Target, a DUF3795 domain-containing protein from Eubacteriales: MKKKELLEKIAPCSLMCHTCSAYEHGMISRVAKQLSKYMEGIYEFYEKHSSNELERFKIFQEELVKYSAGKCSGCRNREHHGCSIKECFILDCTKEHDIDYCGECAEFPCDKTQKIFEEEVYLQWLQGNLEIKNLGIEGFWEKNCEKPHYKVYKNNR

Starting minibinder: NSGLSPEEAAAERAKYARINRRALIVVEDALAELRRDGKEGGPVWRYTENNYARIEAQLRRVLAQ

In silico complex, binder last:
Amino acid sequence: MKKKELLEKIAPCSLMCHTCSAYEHGMISRVAKQLSKYMEGIYEFYEKHSSNELERFKIFQEELVKYSAGKCSGCRNREHHGCSIKECFILDCTKEHDIDYCGECAEFPCDKTQKIFEEEVYLQWLQGNLEIKNLGIEGFWEKNCEKPHYKVYKNNR
Amino acid sequence: NSGLSPEEAAAERAKYARINRRALIVVEDALAELRRDGKEGGPVWRYTENNYARIEAQLRRVLAQ
């Protein structure tokens, strides 16, 4: 995979836009769009048959539309939206240091991210950048491109 | 500080201490994994190990304060 393409799929903090639920070009958005396509007409089918599933399906369909659309154009786009971190400084910081990822910084791991990241994201940030240092960006991608983005919340003890 | 009550300031200190203790575990696990998998590693492995060890030491210093 080309470096330019990887930069679009992996944020400067090492979290993957590719696996993020907000990213309009991410895996979640793509799969939700595919599912929506194959489920076209189910609402009308339930409506025609007076199905007791109609109201529940409507709620599901609304959620499916939300995830299909995405809210974010990517972390390397300065005007991205829908991210839980509204005023993230990391893109600007990495540009100022002439690096692509936080792990490339001589000061890594800095304490500035503890003030903007919740615990789960901070630990993911730390681990991701350690992996980039060890594996390089292509190896990091290969290891993590299909890894569920939010699994860290299941392991929070 | 920033207008925090004594209770709020204590809670914030506890939060960062917890995060840093968990961060140390992440680095320790990464270093242990690197050492298991790369015992025959060359210069790249040694460079990476030295980097991880420096980060571990940095976290231990922070936690000692």
């Amino acid at each position: 995979m080309k470096k330019k393409e990887l930069l679009e799929k992996i944020a400067p903090c090492s979290l993957m836009c590719h696996t993020c639920s907000a990213y309009e070009h991410g895996m979640i958005s793509r799969v939700a769009k595919q599912l929506s396509k194959y489920m076209e007409g189910i609402y009308e089918f339930y409506e025609k048959h007076s199905s007791n599933e109609l109201e529940r399906f409507k709620i599901f369909q609304e959620e499916l539309v939300k995830y299909s659309a995405g809210k974010c154009s990517g972390c390397r786009n300065r005007e991205h939206h829908g991210c839980s971190i509204k005023e993230c400084f990391i893109l600007d910081c990495t540009k100022e240091h002439d690096i692509d990822y936080c792990g490339e910084c001589a000061e890594f791991p800095c304490d500035k991210t503890q003030k903007i990241f919740e615990e789960e994201v901070y630990l993911q940030w730390l681990q991701g950048n350690l992996e980039i240092k060890n594996l390089g960006i292509e190896g990091f991608w290969e290891k993590n491109c299909e890894k569920p983005h939010y699994k860290v919340y299941k392991n929070n003890r | 500080n920033s207008g925090l009550s004594p209770e709020e300031a204590a809670a914030e200190r506890a939060k960062y201490a917890r995060i840093n203790r968990r961060a140390l575990i992440v680095v320790e696990d990464a270093l242990a994994e690197l050492r298991r998998d790369g015992k025959e590693g060359g210069p790249v492995w040694r460079y990476t190990e030295n980097n991880y060890a420096r980060i571990e030491a940095q976290l231990r210093r922070v936690l000692a304060q």

Nothing here was measured: every structure and every effect on binding is a prediction.

## Step 1: Tyr16→Ile and Arg54→Lys

The binder's Tyr16, on helix 1, rested against target Gln114, while Arg54, on helix 2, only grazed target Ala106 and Phe108. The double mutant was predicted to bind far worse than the starting design, which remained the baseline. It could not be placed reliably on the target. Losing the ring against Gln114 may have mattered, but the two mutations were not tested separately.

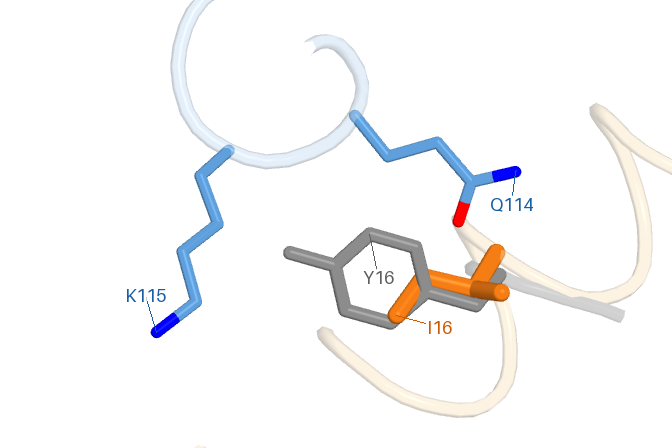
Tyr16→Ile near target Gln114 and Lys115, with the old side chain gray, the new one orange and target residues blue. Dashes in these pictures mark polar contacts in a single prediction; the text goes by what most predictions agree on, which may be fewer bonds.

## Step 2: Arg18→Tyr and Ile19→Arg

On helix 1, Arg18 formed a salt bridge with target Glu119, and Ile19 lay against target Glu119 and Tyr122. Predicted binding became far worse, and the baseline stood. No dependable binding mode emerged. Tyrosine cannot supply the charge for a salt bridge, which was one possible cause.

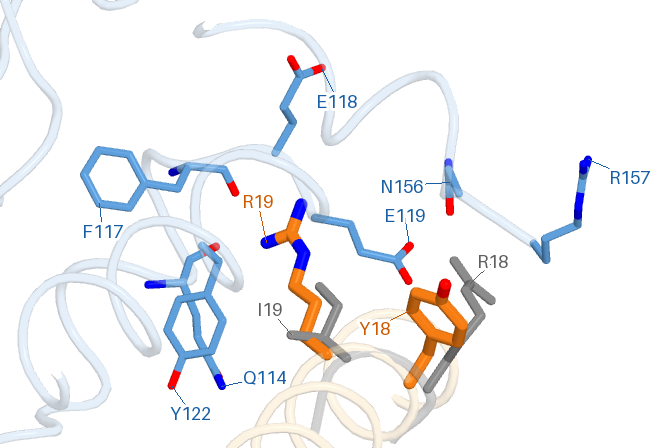
Arg18→Tyr and Ile19→Arg overlaid on the baseline pose, near target Gln114, Glu119 and Tyr122.

## Step 3: Ile19→Arg and Arg22→His

Ile19 touched target Glu119 and Tyr122. A turn further along the binder's helix, Arg22 paired with target Glu119, leaned on Leu123 and hydrogen-bonded to Asn156. This variant was predicted to bind far worse and was dropped. Its placement was uncertain, but histidine, shorter and mostly neutral, would probably have struggled to replace Arg22.

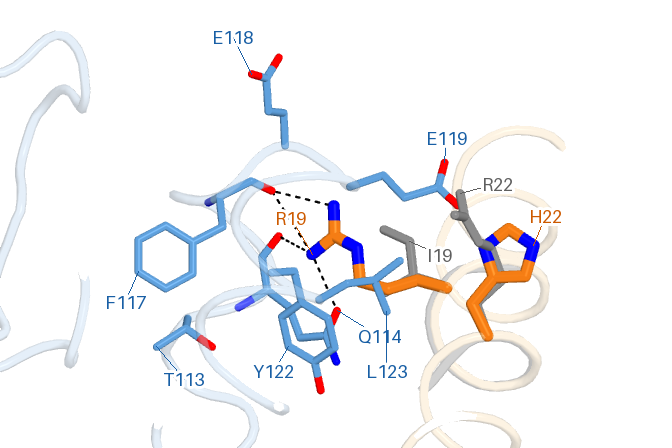
Arg22→His and Ile19→Arg beside target Glu119, Tyr122 and Leu123.

## Step 4: Arg22→Tyr and Val27→Ile

Here the binder's Arg22, partner of target Glu119, Leu123 and Asn156, changed along with Val27, which brushed target Leu126 and Leu130. The baseline stayed, as the pair was predicted to bind far worse. There was no trustworthy complex to inspect. Both replacements of Arg22 removed a positive charge beside target Glu119, a plausible shared cause, although neither came alone.

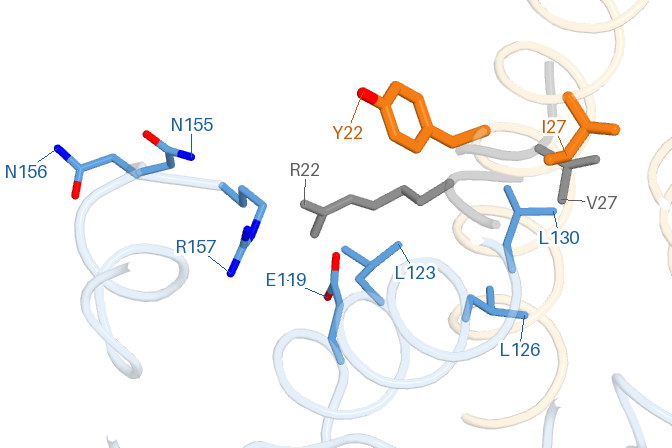
Arg22→Tyr and Val27→Ile with target Glu119, Leu123, Leu126, Leu130 and Asn156.

## Step 5: Ile55→Val and Glu56→Gln

On helix 2, Ile55 sat against target Pro109, whereas its neighbor Glu56 had no lasting contact with the target. The prediction was for far worse binding, so neither mutation was kept. The binder found no convincing position. Trimming Ile55 might have loosened its packing, or neutralizing Glu56 might have affected the binder's own helix.

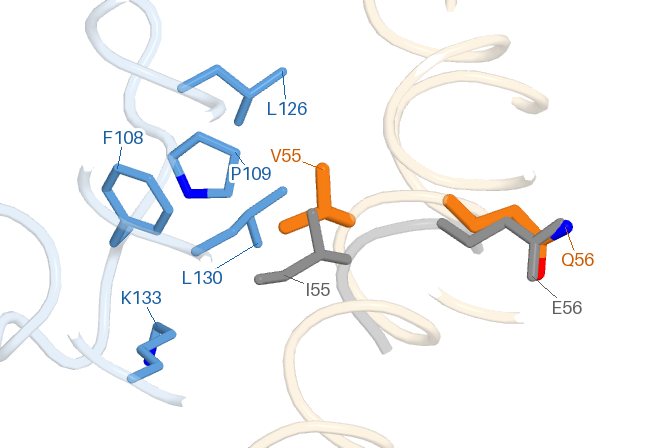
Ile55→Val and Glu56→Gln superimposed on the baseline pose, near target Phe108, Pro109 and Leu126.

## Step 6: Ile19→Arg and Gln58→Lys

The binder's Ile19 packed against target Glu119 and Tyr122, and Gln58, on helix 2, just reached target Pro109. With both replaced, the design was predicted to bind better and became the baseline.

Arg19 kept the old packing and added hydrogen bonds to target Gln114 and to the backbone of Gln114 and Phe117. Lys58 bonded to the target backbone at Glu107 and Pro109. Long, positively charged donors suit exposed backbone carbonyls, so either mutation could have helped. Since Arg19 was acceptable here, the losses in steps 2 and 3 probably involved the removal of Arg18 and Arg22.

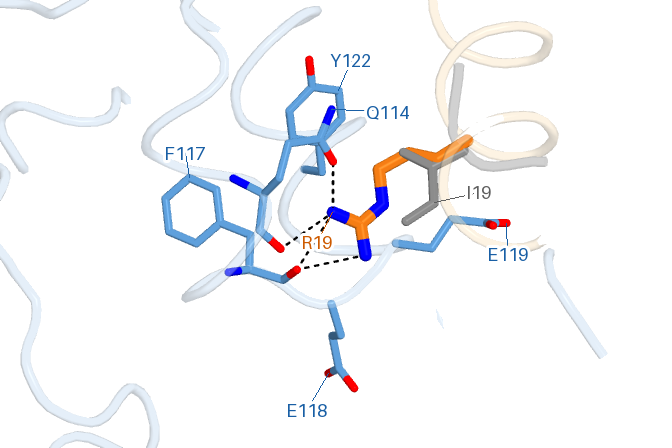
Ile19→Arg among target Gln114, Phe117, Glu118, Glu119 and Tyr122.

## Step 7: Arg19→Tyr and Asn51→Val

The newly installed Arg19 hydrogen-bonded to target Gln114 and Phe117, and Asn51, on helix 2, to target Lys133. The mutant was predicted to bind about as well as the baseline, which was retained.

Tyr19 lay across target Gln114, Glu118, Glu119 and Tyr122 and bonded to the backbone of Phe117 and Glu119. Val51 met target Lys133 through packing instead. Elsewhere, binder Lys15 gained a bond to the target's Gln114 backbone, while binder Val27 lost contact with target Leu126. The gains and losses may simply have cancelled.

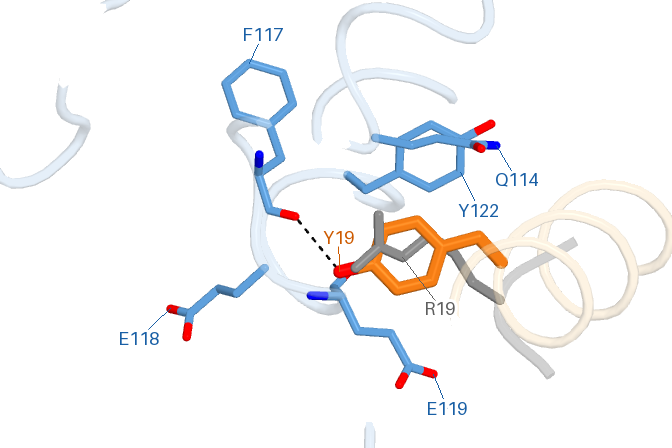
Arg19→Tyr with target Gln114, Phe117, Glu118, Glu119 and Tyr122.

## Step 8: Arg19→Trp and Asn50→Glu

The binder's Arg19, with its bonds to target Gln114 and Phe117, was now mutated together with Asn50, which made no persistent target contact. Worse binding was predicted, and the baseline held.

Trp19 packed broadly against the same patch but formed no hydrogen bonds, and Glu50 did not engage the target. Compared with arginine and tyrosine, this suggested that bulk at position 19 could not replace hydrogen bonding, though an indirect effect of Glu50 remained possible.

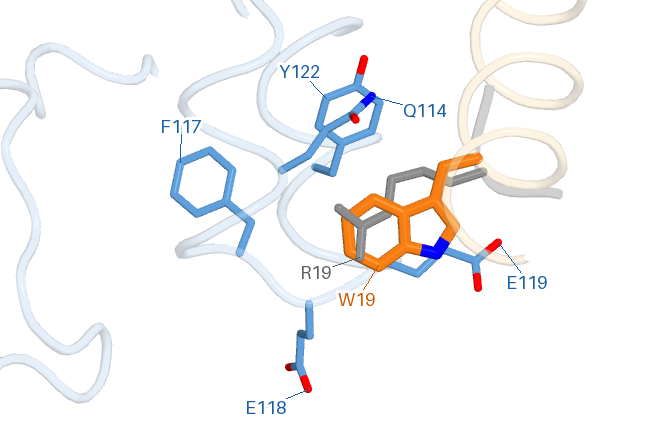
Arg19→Trp beside target Gln114, Phe117, Glu118, Glu119 and Tyr122.

## Step 9: Asn20→Leu and Ile55→Arg

In the baseline, Asn20 hydrogen-bonded to target Gln114, and Ile55 nestled against target Phe108 and Pro109. The variant was predicted to bind far worse and was discarded. No reliable arrangement was found. Leucine could not make asparagine's bond, and arginine brought a charge to a nonpolar patch, so either might have been responsible.

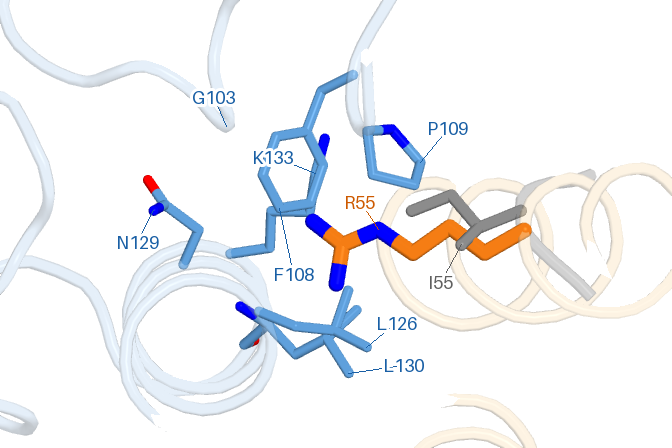
Ile55→Arg laid over the baseline pose, near target Phe108, Pro109, Leu126 and Leu130.

## Step 10: Tyr52→His and Ile55→Trp

On helix 2, Tyr52 touched target Leu130 and Lys133 and bonded to the Leu130 backbone, while Ile55 covered target Phe108 and Pro109. Together these mutations made predicted binding worse, leaving the baseline unchanged.

The binder shifted. His52 had no stable partner, and Trp55 lay against target Tyr122 and Leu126. Binder Val27, Thr48 and Lys58 lost contacts with target Leu126, Asn134 and Pro109, respectively. Binder Arg18 gained packing against target Glu119, and binder Glu33 paired with target Lys143 but approached the like-charged Glu131. Perhaps the large indole did not fit where isoleucine had sat.

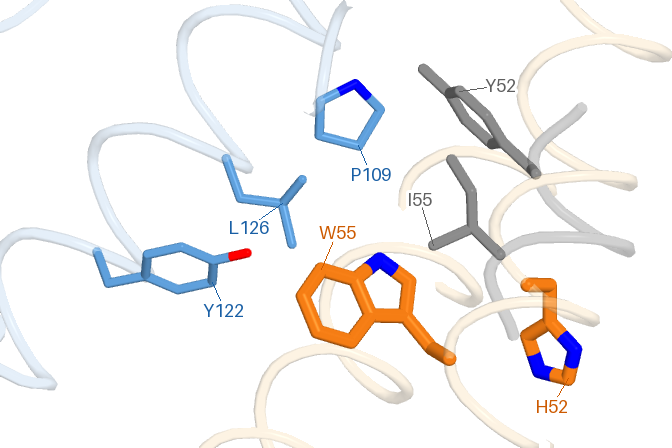
Ile55→Trp and Tyr52→His near target Pro109, Tyr122 and Leu126, with the old binder overlaid on the new pose.

## Step 11: Arg19→Lys and Ala23→Leu

On helix 1, Arg19 bonded to target Gln114 and Phe117, and Ala23 lightly touched target Tyr122, Leu123 and Leu126. The result was predicted to bind far worse and was not carried forward. Without a credible complex, the cause stayed open: lysine lacks arginine's forked hydrogen-bonding group, and leucine may have been too large to sit so near the target helix.

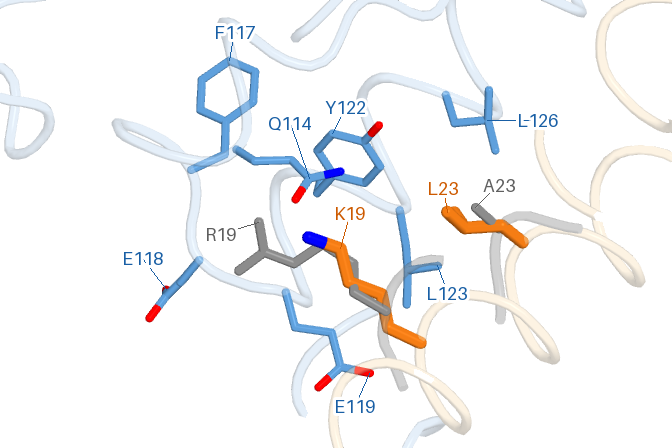
Arg19→Lys and Ala23→Leu with target Gln114, Phe117, Tyr122, Leu123 and Leu126.

## Step 12: Arg18→Val and Ala23→Ile

The binder's Ala23, skimming target Tyr122, Leu123 and Leu126, changed this time with Arg18, a salt-bridge partner of target Glu119. Again the design was predicted to bind far worse, and the baseline remained. Its position on the target was unresolved. Removing Arg18 and enlarging Ala23 had each accompanied an earlier large loss, so both lost charge and crowding were plausible.

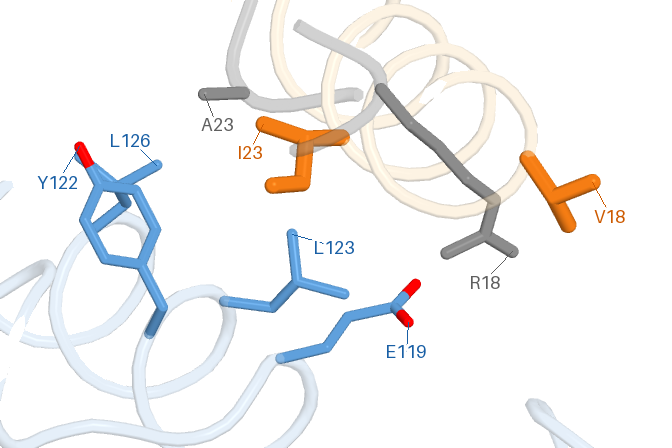
Ala23→Ile and Arg18→Val near target Glu119, Tyr122, Leu123 and Leu126.

## Step 13: Ser5→Thr and Val26→Ile

Ser5, in a binder loop, had no regular contact with the target, while Val26, on helix 1, rested on target Leu126 and Gln127. Predicted binding was essentially unchanged, so the baseline was kept. Thr5 stayed uninvolved, and Ile26 preserved valine's contacts while also reaching target Leu123. There was apparently room for another methyl group but little benefit from it.

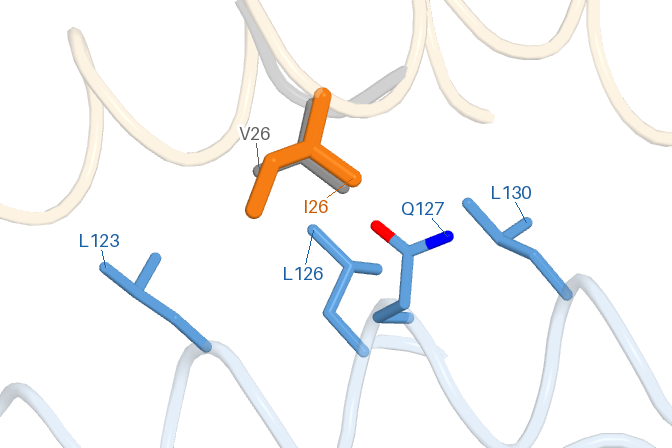
Val26→Ile beside target Leu123, Leu126, Gln127 and Leu130.

## Step 14: Tyr16→Arg and Arg18→Pro

The binder's Tyr16 leaned on target Gln114, and its Arg18 paired with target Glu119. This combination was predicted to bind worse and was set aside.

Arg16 both touched and hydrogen-bonded to target Gln114, but Pro18 made no sustained contact. Binder Arg19 lost its bond to the target's Gln114 backbone, and binder Arg22 its bond to target Asn156. The missing salt bridge and proline's tendency to distort helices were likely contributors.

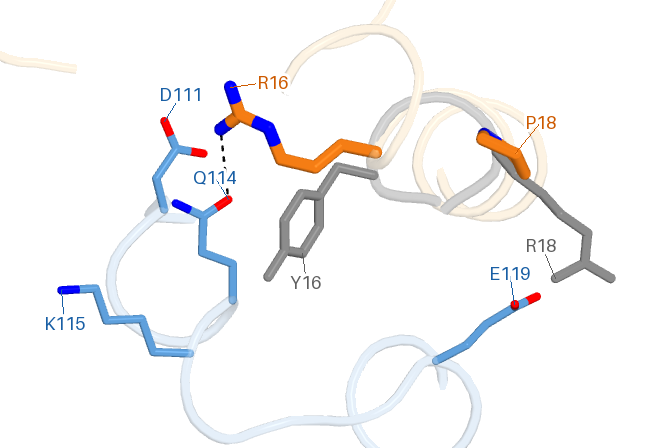
Tyr16→Arg and Arg18→Pro with target Asp111, Gln114, Lys115 and Glu119.

## Step 15: Ala30→Gln and Asp37→Gln

Further along helix 1, Ala30 made only glancing contact with target Leu130, and Asp37 had no consistent partner. The double mutant was predicted to bind far better and became the baseline.

Gln30 packed against target Leu130, and Gln37 hydrogen-bonded to target Asn134. The binder also moved: its Tyr16 gained packing and a hydrogen bond with target Asp111, and its Arg18 settled against target Glu119. In exchange, binder Arg19 and Tyr52 lost their bonds to the target backbone at Gln114 and Leu130, and binder Thr48 left target Asn134. The longer neutral side chains probably extended the interface, but the gain could not be divided between them and the shift.

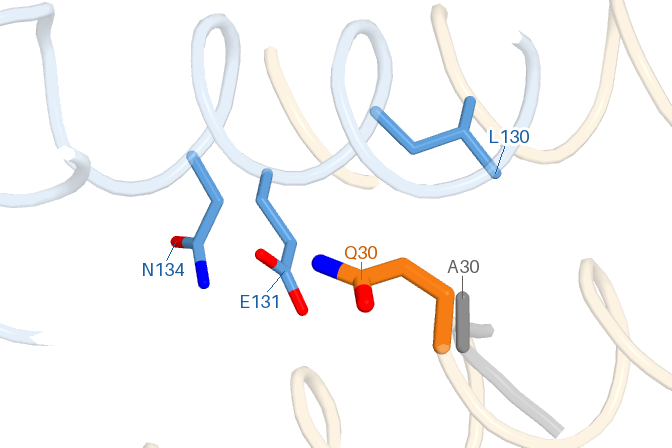
Ala30→Gln near target Leu130, Glu131 and Asn134.

## Step 16: Tyr47→Leu and Lys58→Thr

On helix 2, Tyr47 bonded to the target's Gly103 backbone and lay against its Lys133. Binder Lys58 bonded to the target's Pro109 backbone and formed a salt bridge with its Asp111. Far worse binding was predicted, and both mutations were rejected. No well-defined complex resulted. Leucine lacks tyrosine's hydroxyl, and threonine lacks lysine's reach and charge, so helix 2 may have lost anchors near both ends.

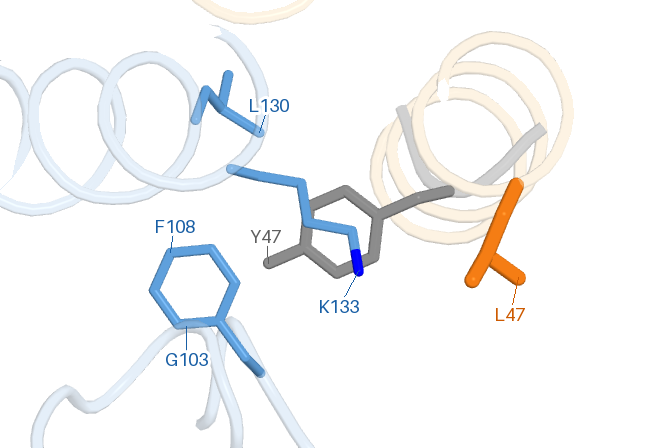
Tyr47→Leu placed on the baseline pose, with target Gly103, Phe108, Leu130 and Lys133.

## The resulting design

The best design came from step 15 and carried Ile19→Arg, Ala30→Gln, Asp37→Gln and Gln58→Lys. It was predicted to bind far better than the start, with a confidently modelled interface.

Final sequence: NSGLSPEEAAAERAKYARRNRRALIVVEDQLAELRRQGKEGGPVWRYTENNYARIEAKLRRVLAQ

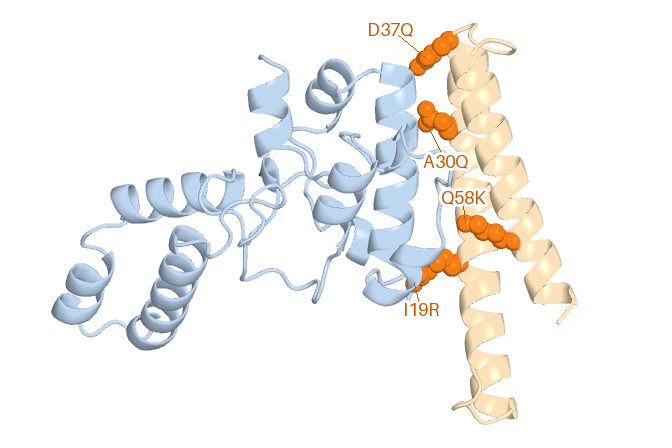
The whole final complex, with the target pale blue, the binder pale orange and side chains that differ from the start as orange spheres.

## What this target wants

On helix 1, the predictions favored arginines at 18 and 22 facing target Glu119, and a long hydrogen-bond donor at 19 reaching the target's Phe117 backbone. Arginine served there, and tyrosine appeared tolerated. They also favored tyrosine at 16 against target Asp111 and Gln114, a small residue at 23, modest nonpolar side chains at 26 and 27 against target Leu126, and glutamines at 30 and 37 reaching target Leu130 and Asn134. Binder Leu34, Lys39 and Val44 also gathered around that asparagine.

On helix 2, the favored design held the target backbone through Tyr47, Arg54 and Lys58, with the lysine also pairing with target Asp111. Binder Asn51 and Ile55 supplied packing around target Pro109.

Designs were predicted to bind worse when they removed the charge at 18 or 22, enlarged Ala23, replaced Tyr16 or Ile55, or gave up the hydrogen-bonding groups at 20 or 47 or the lysine at 58. Because every step changed two residues, these cautions about single positions remain inferences.